Tuning a nanobody against a Shewanella helix-turn-helix regulator

The surface this nanobody covers has two parts: one face of a helix near the start of the target chain, and a short, highly charged loop near the end, together with the helical stretches on either side of it. The target is a helix-turn-helix transcriptional regulator from Shewanella, and the sequence may be just one domain of the full protein. Nothing here comes from a binding experiment, and every structure and effect is a prediction.

The target sequence is: MIKYNLKELIAKKSSIENRKITLDEVATAAGVNKAAISKMSSNTNYSTTTRTLDALCIYFDCRVEDIIEHVKP

The starting nanobody is: QVQLVESGGGLVQAGGSLRLSCAASGLTFSEYTMGWFRQAPGKEREFVAAISRRRNPYYADSVKGRFTISRDNSKNTQYLQMNSLKPEDTAVYYCAALRTLMRTEPKDVEYWGQGTQVTVSS

Modelled complex:
Amino acid sequence: MIKYNLKELIAKKSSIENRKITLDEVATAAGVNKAAISKMSSNTNYSTTTRTLDALCIYFDCRVEDIIEHVKP
Amino acid sequence: QVQLVESGGGLVQAGGSLRLSCAASGLTFSEYTMGWFRQAPGKEREFVAAISRRRNPYYADSVKGRFTISRDNSKNTQYLQMNSLKPEDTAVYYCAALRTLMRTEPKDVEYWGQGTQVTVSS
């Protein structure tokens, strides 16, 4: 399955910038609604697009492998 | 093979400035987050600053406002401008190649330089 490491990225960005990073901010940056970010963050087997992944890479200033991870069941 | 070569270290009086350079070879420089770590005698290696592929900088609190990191991808070189130097800045400074600003612990460093000594006298 594909795991989204969004909680970890949010925590790290919060630490770097010394502020709270809200799901609303992440959703705005990714060009999706808050519910989509919440589903990704909870790892409910939610599918996303490469466009959304690209926007998240820009927002977090990271690589796609920092966002997604293939995990054996 | 990957080489990271630091230069610009030396002895400076408190309140002075130094500019460190790190020239890289053997890697695709533009694909790396570049950084600086330092290690004082008897202490663990600690994060100083990093600059992402997109030129977004991140600084340790102890150097914020005094140090400026930059990069020139055409020269495969990063720089650390160190102003208002203090005796507690005395350390060996290491150039580092990282994958991301999201992981800035020593264990996350893919390549280390040899280090350059910076000594700040009172």

Residues are numbered sequentially along each chain, not by an antibody scheme. On the target, the helix face carries L9, K12, K13 and I16. The loop is D61, C62 and R63, with C57 and F60 before it and E65 and D66 after it. Each variant is made from the best design so far, called the reference, and compared with it. Every swap is in the nanobody.

Q: What does S52->K do in CDR2?

A: Predicted binding is reduced. S52 hydrogen bonds to the target's D61, and with lysine the complex can no longer be modelled with confidence. A positive charge beside an aspartate looks attractive, but lysine is probably too long for a spot where a short hydroxyl already reaches its partner. S52 stays.

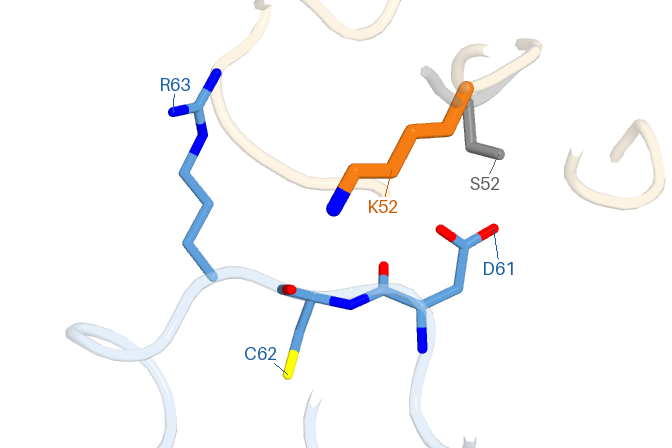
S52->K near target D61, C62 and R63, overlaid on the reference pose, with the old side chain gray, the new one orange and target residues blue. Each close-up shows one of several predicted models, with close polar atoms joined by dashes; a bond that most other predictions lack is treated as absent in the text.

Q: How does R99->Q fare in CDR3?

A: This variant is predicted to bind more weakly. R99 forms a salt bridge with the target's E65 and a backbone hydrogen bond to R63, while sitting close to R63's positive charge. Glutamine would remove that repulsion but also the salt bridge, and the variant has no reliable placement on the target. The pairing with E65 seems worth the awkward neighbour, and R99 is kept.

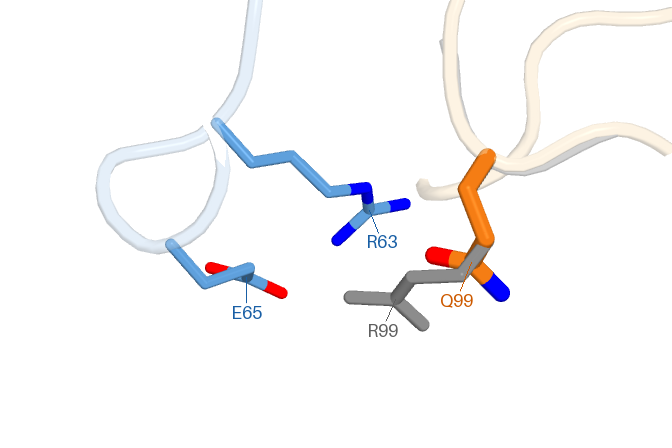
R99->Q overlaid on the reference pose, with target R63 and E65.

Q: What about the next residue along, with T100->H?

A: The predicted effect is negative. T100 rests against the target's D66, whereas histidine leaves the binding mode uncertain. Its ring may need more room than this position offers. The starting design remains the reference.

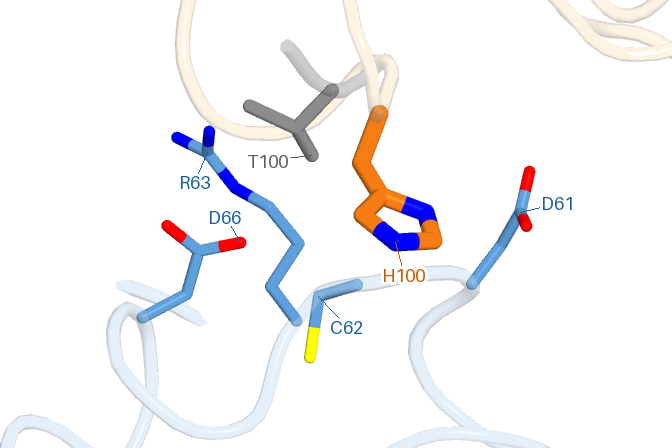
T100->H with target D61, C62, R63 and D66.

Q: How does CDR1 respond to Y32->W?

A: The swap is predicted to be neutral. Neither tyrosine nor tryptophan keeps a consistent contact with the target, so exchanging one aromatic ring for another changes little at the interface. Y32 is retained.

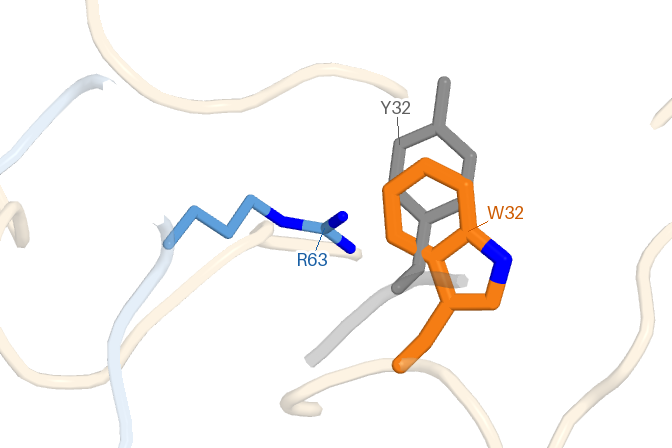
Y32->W with target R63.

Q: What happens with T104->R, further along CDR3?

A: Predicted binding is improved. T104 hydrogen bonds to the target's K12, while the arginine instead lies against I16, where its long carbon stem can cover a hydrophobic side chain. CDR2 gains too: R54 now hydrogen bonds to the backbone of target C62, and Y58 both packs against D61 and hydrogen bonds to it. Some of the benefit may therefore come from the whole nanobody seating differently. This variant becomes the reference.

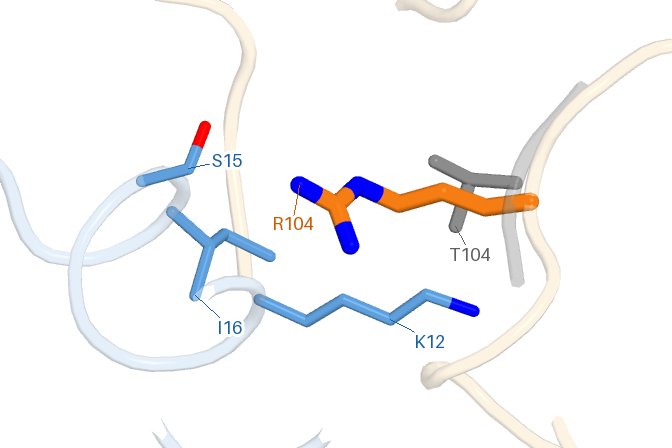
T104->R with target K12, S15 and I16.

Q: Back in CDR1, what does Y32->Q do?

A: Predicted affinity is much lower, and no trustworthy pose emerges. In the reference, Y32 only grazes the target's R63, so contacts do not explain a loss this large. Since tryptophan was tolerated earlier, an aromatic ring here may support the nanobody's own loops. Y32 stays.

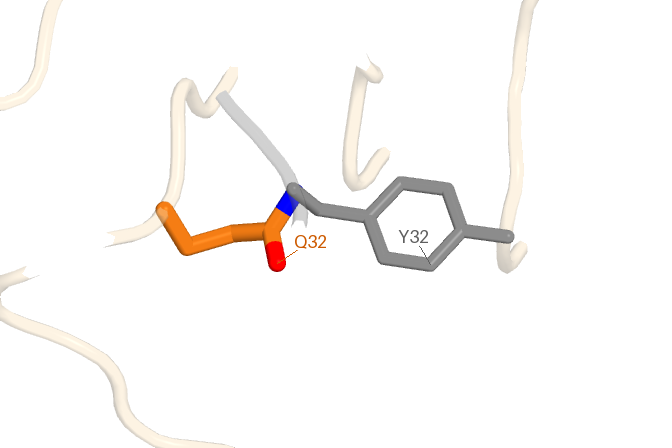
Y32->Q, with no target residue close enough to be drawn.

Q: What comes of making R53->T and N56->T together in CDR2?

A: The pair is predicted to be strongly deleterious. R53 lies against the target's R63 despite their like charges, and N56 packs against D61 and hydrogen bonds to it. With both threonines, the model cannot settle on a complex. Short, branched side chains may fail to reach these partners, but the loss cannot be assigned to either swap. Neither is carried forward.

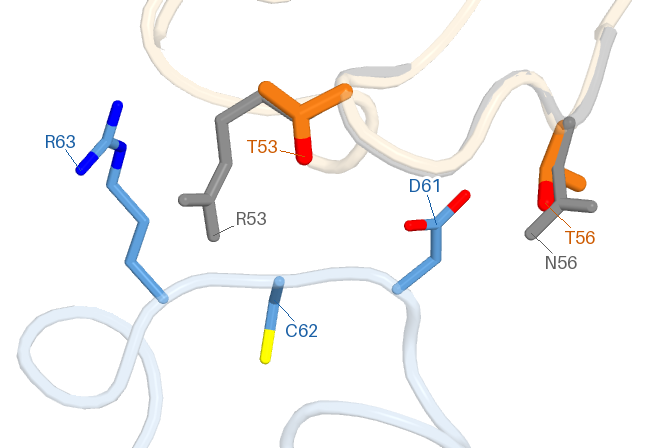
R53->T and N56->T overlaid on the reference pose, with target D61, C62 and R63.

Q: What does N56->Y do by itself?

A: Predicted binding is sharply reduced. The compact amide of N56 suits a close hydrogen bond with the target's D61, and the tyrosine variant has no dependable pose. Tyrosine can donate a hydrogen bond too, but from the far end of a rigid ring, which probably misses the carboxylate. N56 is kept.

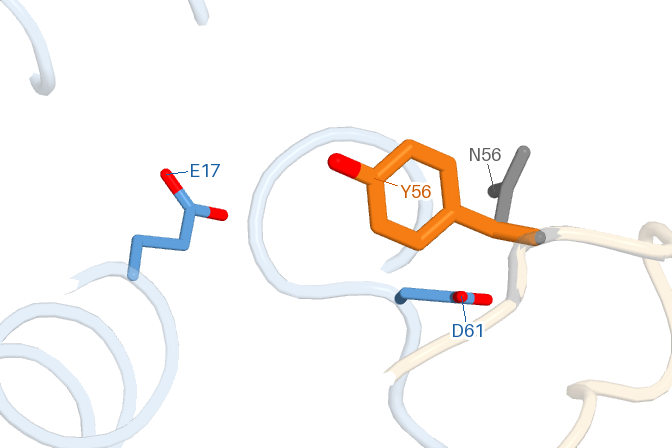
N56->Y overlaid on the reference pose, with target E17 and D61.

Q: How does R99->H play out in CDR3?

A: The variant is predicted to bind far more weakly, and its position on the target is uncertain. Histidine is shorter than arginine and mostly uncharged at neutral pH. Like glutamine, it is a poor substitute in the salt bridge to the target's E65, which suggests that this position needs both reach and positive charge. R99 stays.

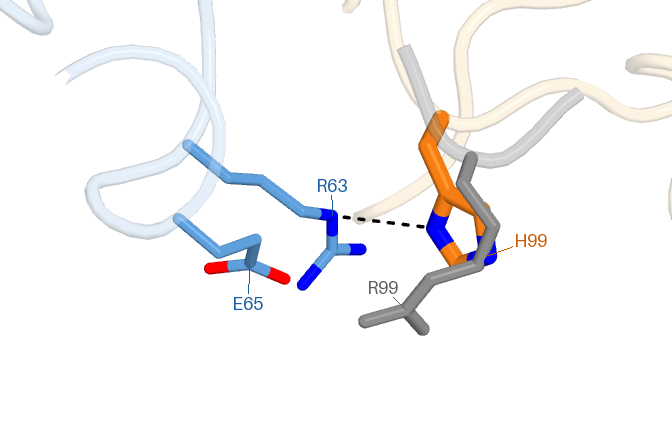
R99->H with target R63 and E65.

Q: And R53->K, in CDR2?

A: The predicted effect is strongly negative. Arginine packs against the target's R63, while lysine yields no convincing complex. Arginine's flat guanidinium group can stack on another arginine in spite of the repulsion. Lysine keeps the charge without the flat face, which may be why this conservative-looking swap costs so much. The reference is unchanged.

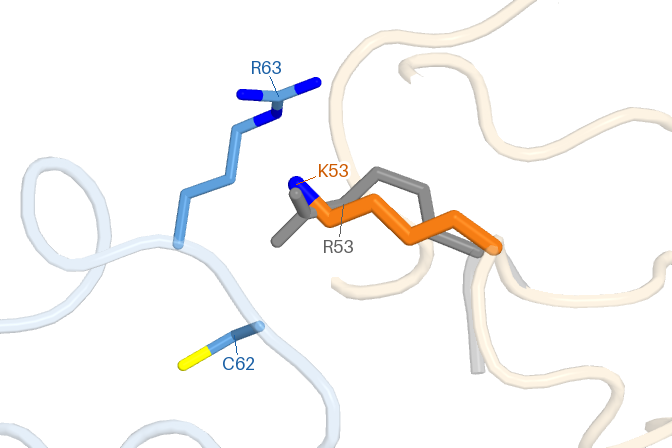
R53->K overlaid on the reference pose, with target C62 and R63.

Q: What is the effect of L101->I in CDR3?

A: Predicted affinity is much higher. L101 packs against the target's I16, whereas isoleucine only brushes I16, F60 and D61. Next door, the nanobody's M102 gives up its contact with D66 and picks up F60. These shifts do not readily explain so large a gain. Isoleucine branches closer to the backbone, and it may shape the loop so that M102 finds a more hydrophobic partner. The new reference carries T104->R and L101->I.

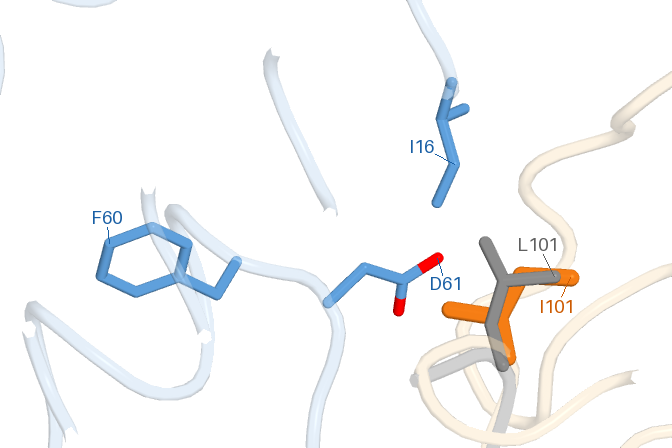
L101->I with target I16, F60 and D61.

Q: How does Y58->D work out in CDR2?

A: Predicted binding is greatly reduced. Y58 spans both parts of the site, packing against the target's I16 and D61 and hydrogen bonding to D61. With aspartate, the pose becomes unreliable. Losing the ring and placing a negative charge near D61 are both plausible causes. Y58 is retained.

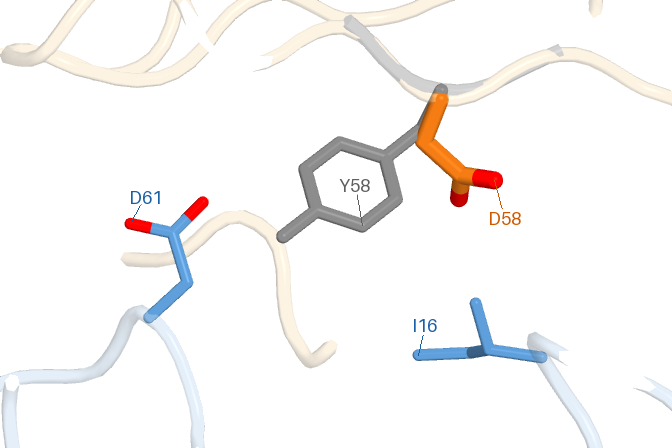
Y58->D overlaid on the reference pose, with target I16 and D61.

Q: What do T100->S and R104->Y do together in CDR3?

A: This combination is predicted to bind much more weakly. Serine keeps the hydrogen bond that T100 now makes to the target's D66, but not the packing against it. Tyrosine lies against I16, as arginine did. Elsewhere, the nanobody's I101 gains packing on D61, and R54 loses its hydrogen bond to the backbone of C62. These modest changes hardly account for the drop, and the two swaps are not separated here. Both are set aside.

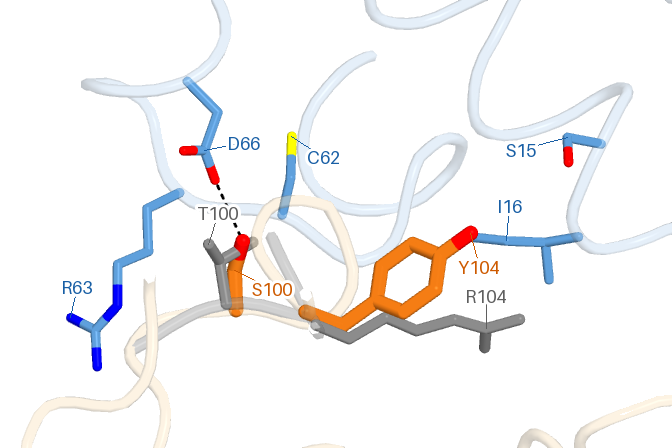
T100->S and R104->Y with target S15, I16, C62, R63 and D66.

Q: What if T100->S is paired with R53->F in CDR2?

A: The pair is predicted to be beneficial. Phenylalanine packs against the target's R63 as arginine did, without the like charge. An aromatic face suits a guanidinium group, which fits the idea that position 53 needs a flat side chain. S100 keeps the hydrogen bond to D66 and now packs against C62. The nanobody's R54 also gains a hydrogen bond to the backbone of C57, I101 packs on D61, and M102 reaches K13.

Neither swap is tested alone, so the credit is shared. Serine is evidently acceptable in this setting, which casts suspicion on R104->Y in the previous variant without proving it responsible. Both swaps join the reference.

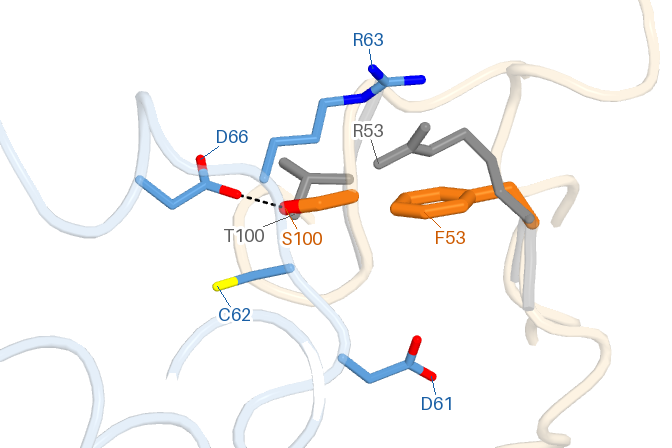
R53->F and T100->S with target D61, C62, R63 and D66.

Q: What does R104->L do in CDR3?

A: Predicted affinity is lower. In the current reference, R104 packs against the target's I16 and hydrogen bonds to the backbone of K12. Leucine might seem a natural partner for I16, yet it makes no lasting contact with the target. The rest of the loop loosens too: S100 leaves C62, I101 no longer packs on D61, and M102 loses its backbone hydrogen bond to K12. Arginine's length and polar tip together appear to hold this end of CDR3 in place, and R104 stays.

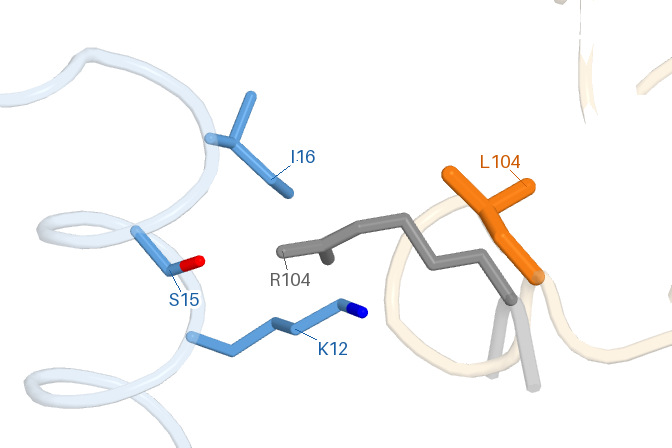
R104->L with target K12, S15 and I16.

Q: How does M102->Y fare in the same loop?

A: The swap is predicted to be deleterious. M102 packs against the target's L9, K12, K13 and F60 and makes a backbone hydrogen bond to K12. Tyrosine keeps all of this, adds I16 and C62, and hydrogen bonds to the backbone of F60, while the nanobody's F53 also reaches C62. However, Y58 stops packing on D61, and R99 moves away from R63, losing its backbone hydrogen bond along with the repulsion. The rigid ring may win local contacts by displacing the rest of the interface, so M102 is kept.

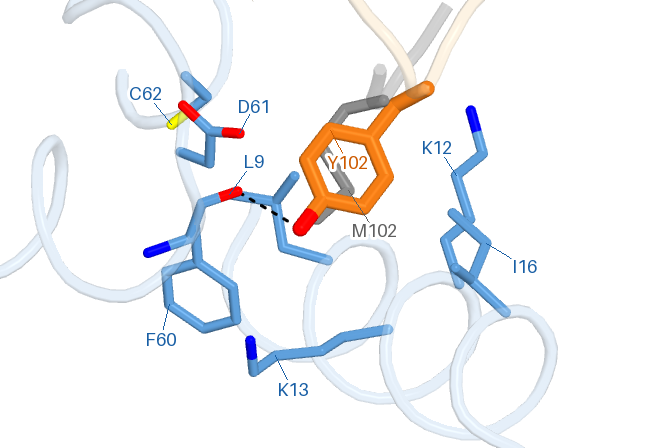
M102->Y with target L9, K12, K13, I16, F60, D61 and C62.

The best design overall carries R53->F, T100->S, L101->I and T104->R. Its interface is modelled with confidence, and it is predicted to bind much more tightly than the starting nanobody.

Its sequence is: QVQLVESGGGLVQAGGSLRLSCAASGLTFSEYTMGWFRQAPGKEREFVAAISFRRNPYYADSVKGRFTISRDNSKNTQYLQMNSLKPEDTAVYYCAALRSIMRREPKDVEYWGQGTQVTVSS

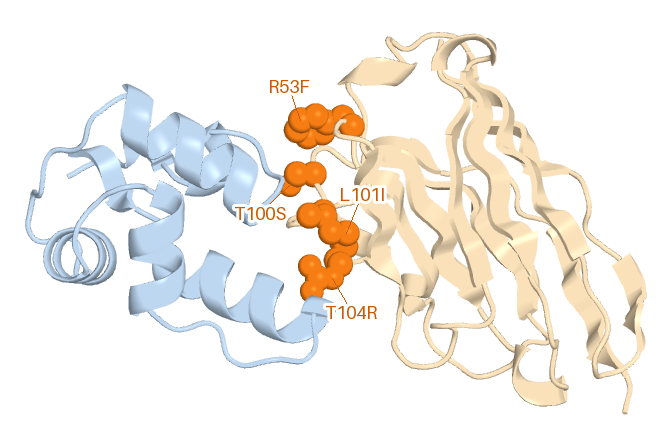
The whole final complex, with the target pale blue, the nanobody pale orange and the side chains that differ from the start as orange spheres.

The predictions favor a binder that surrounds the target's D61 with hydrogen-bond donors of the right length: compact S52 and N56, the hydroxyl of Y58, and R54, which adds a salt bridge. The target's R63 appears to want a flat partner at position 53, with phenylalanine in the best design, and it also makes backbone hydrogen bonds with the nanobody's E31 and R99. The acidic E65 and D66 are met by the nanobody's R99 and R103, with a small hydroxyl side chain at position 100 beside D66.

On the helix side, the predictions favor isoleucine over leucine at nanobody position 101, a flexible methionine at 102 against the target's L9, K12, K13 and F60, and arginine at 104 to span I16 and the K12 backbone. Position 32 is best left aromatic, even though it scarcely meets the target. They argue against larger side chains at 52, 56 and 100, an acid at 58, lysine at 53, giving up the arginine at 99 or 104, and a tyrosine at 102 that gains contacts at the expense of those around the target's loop.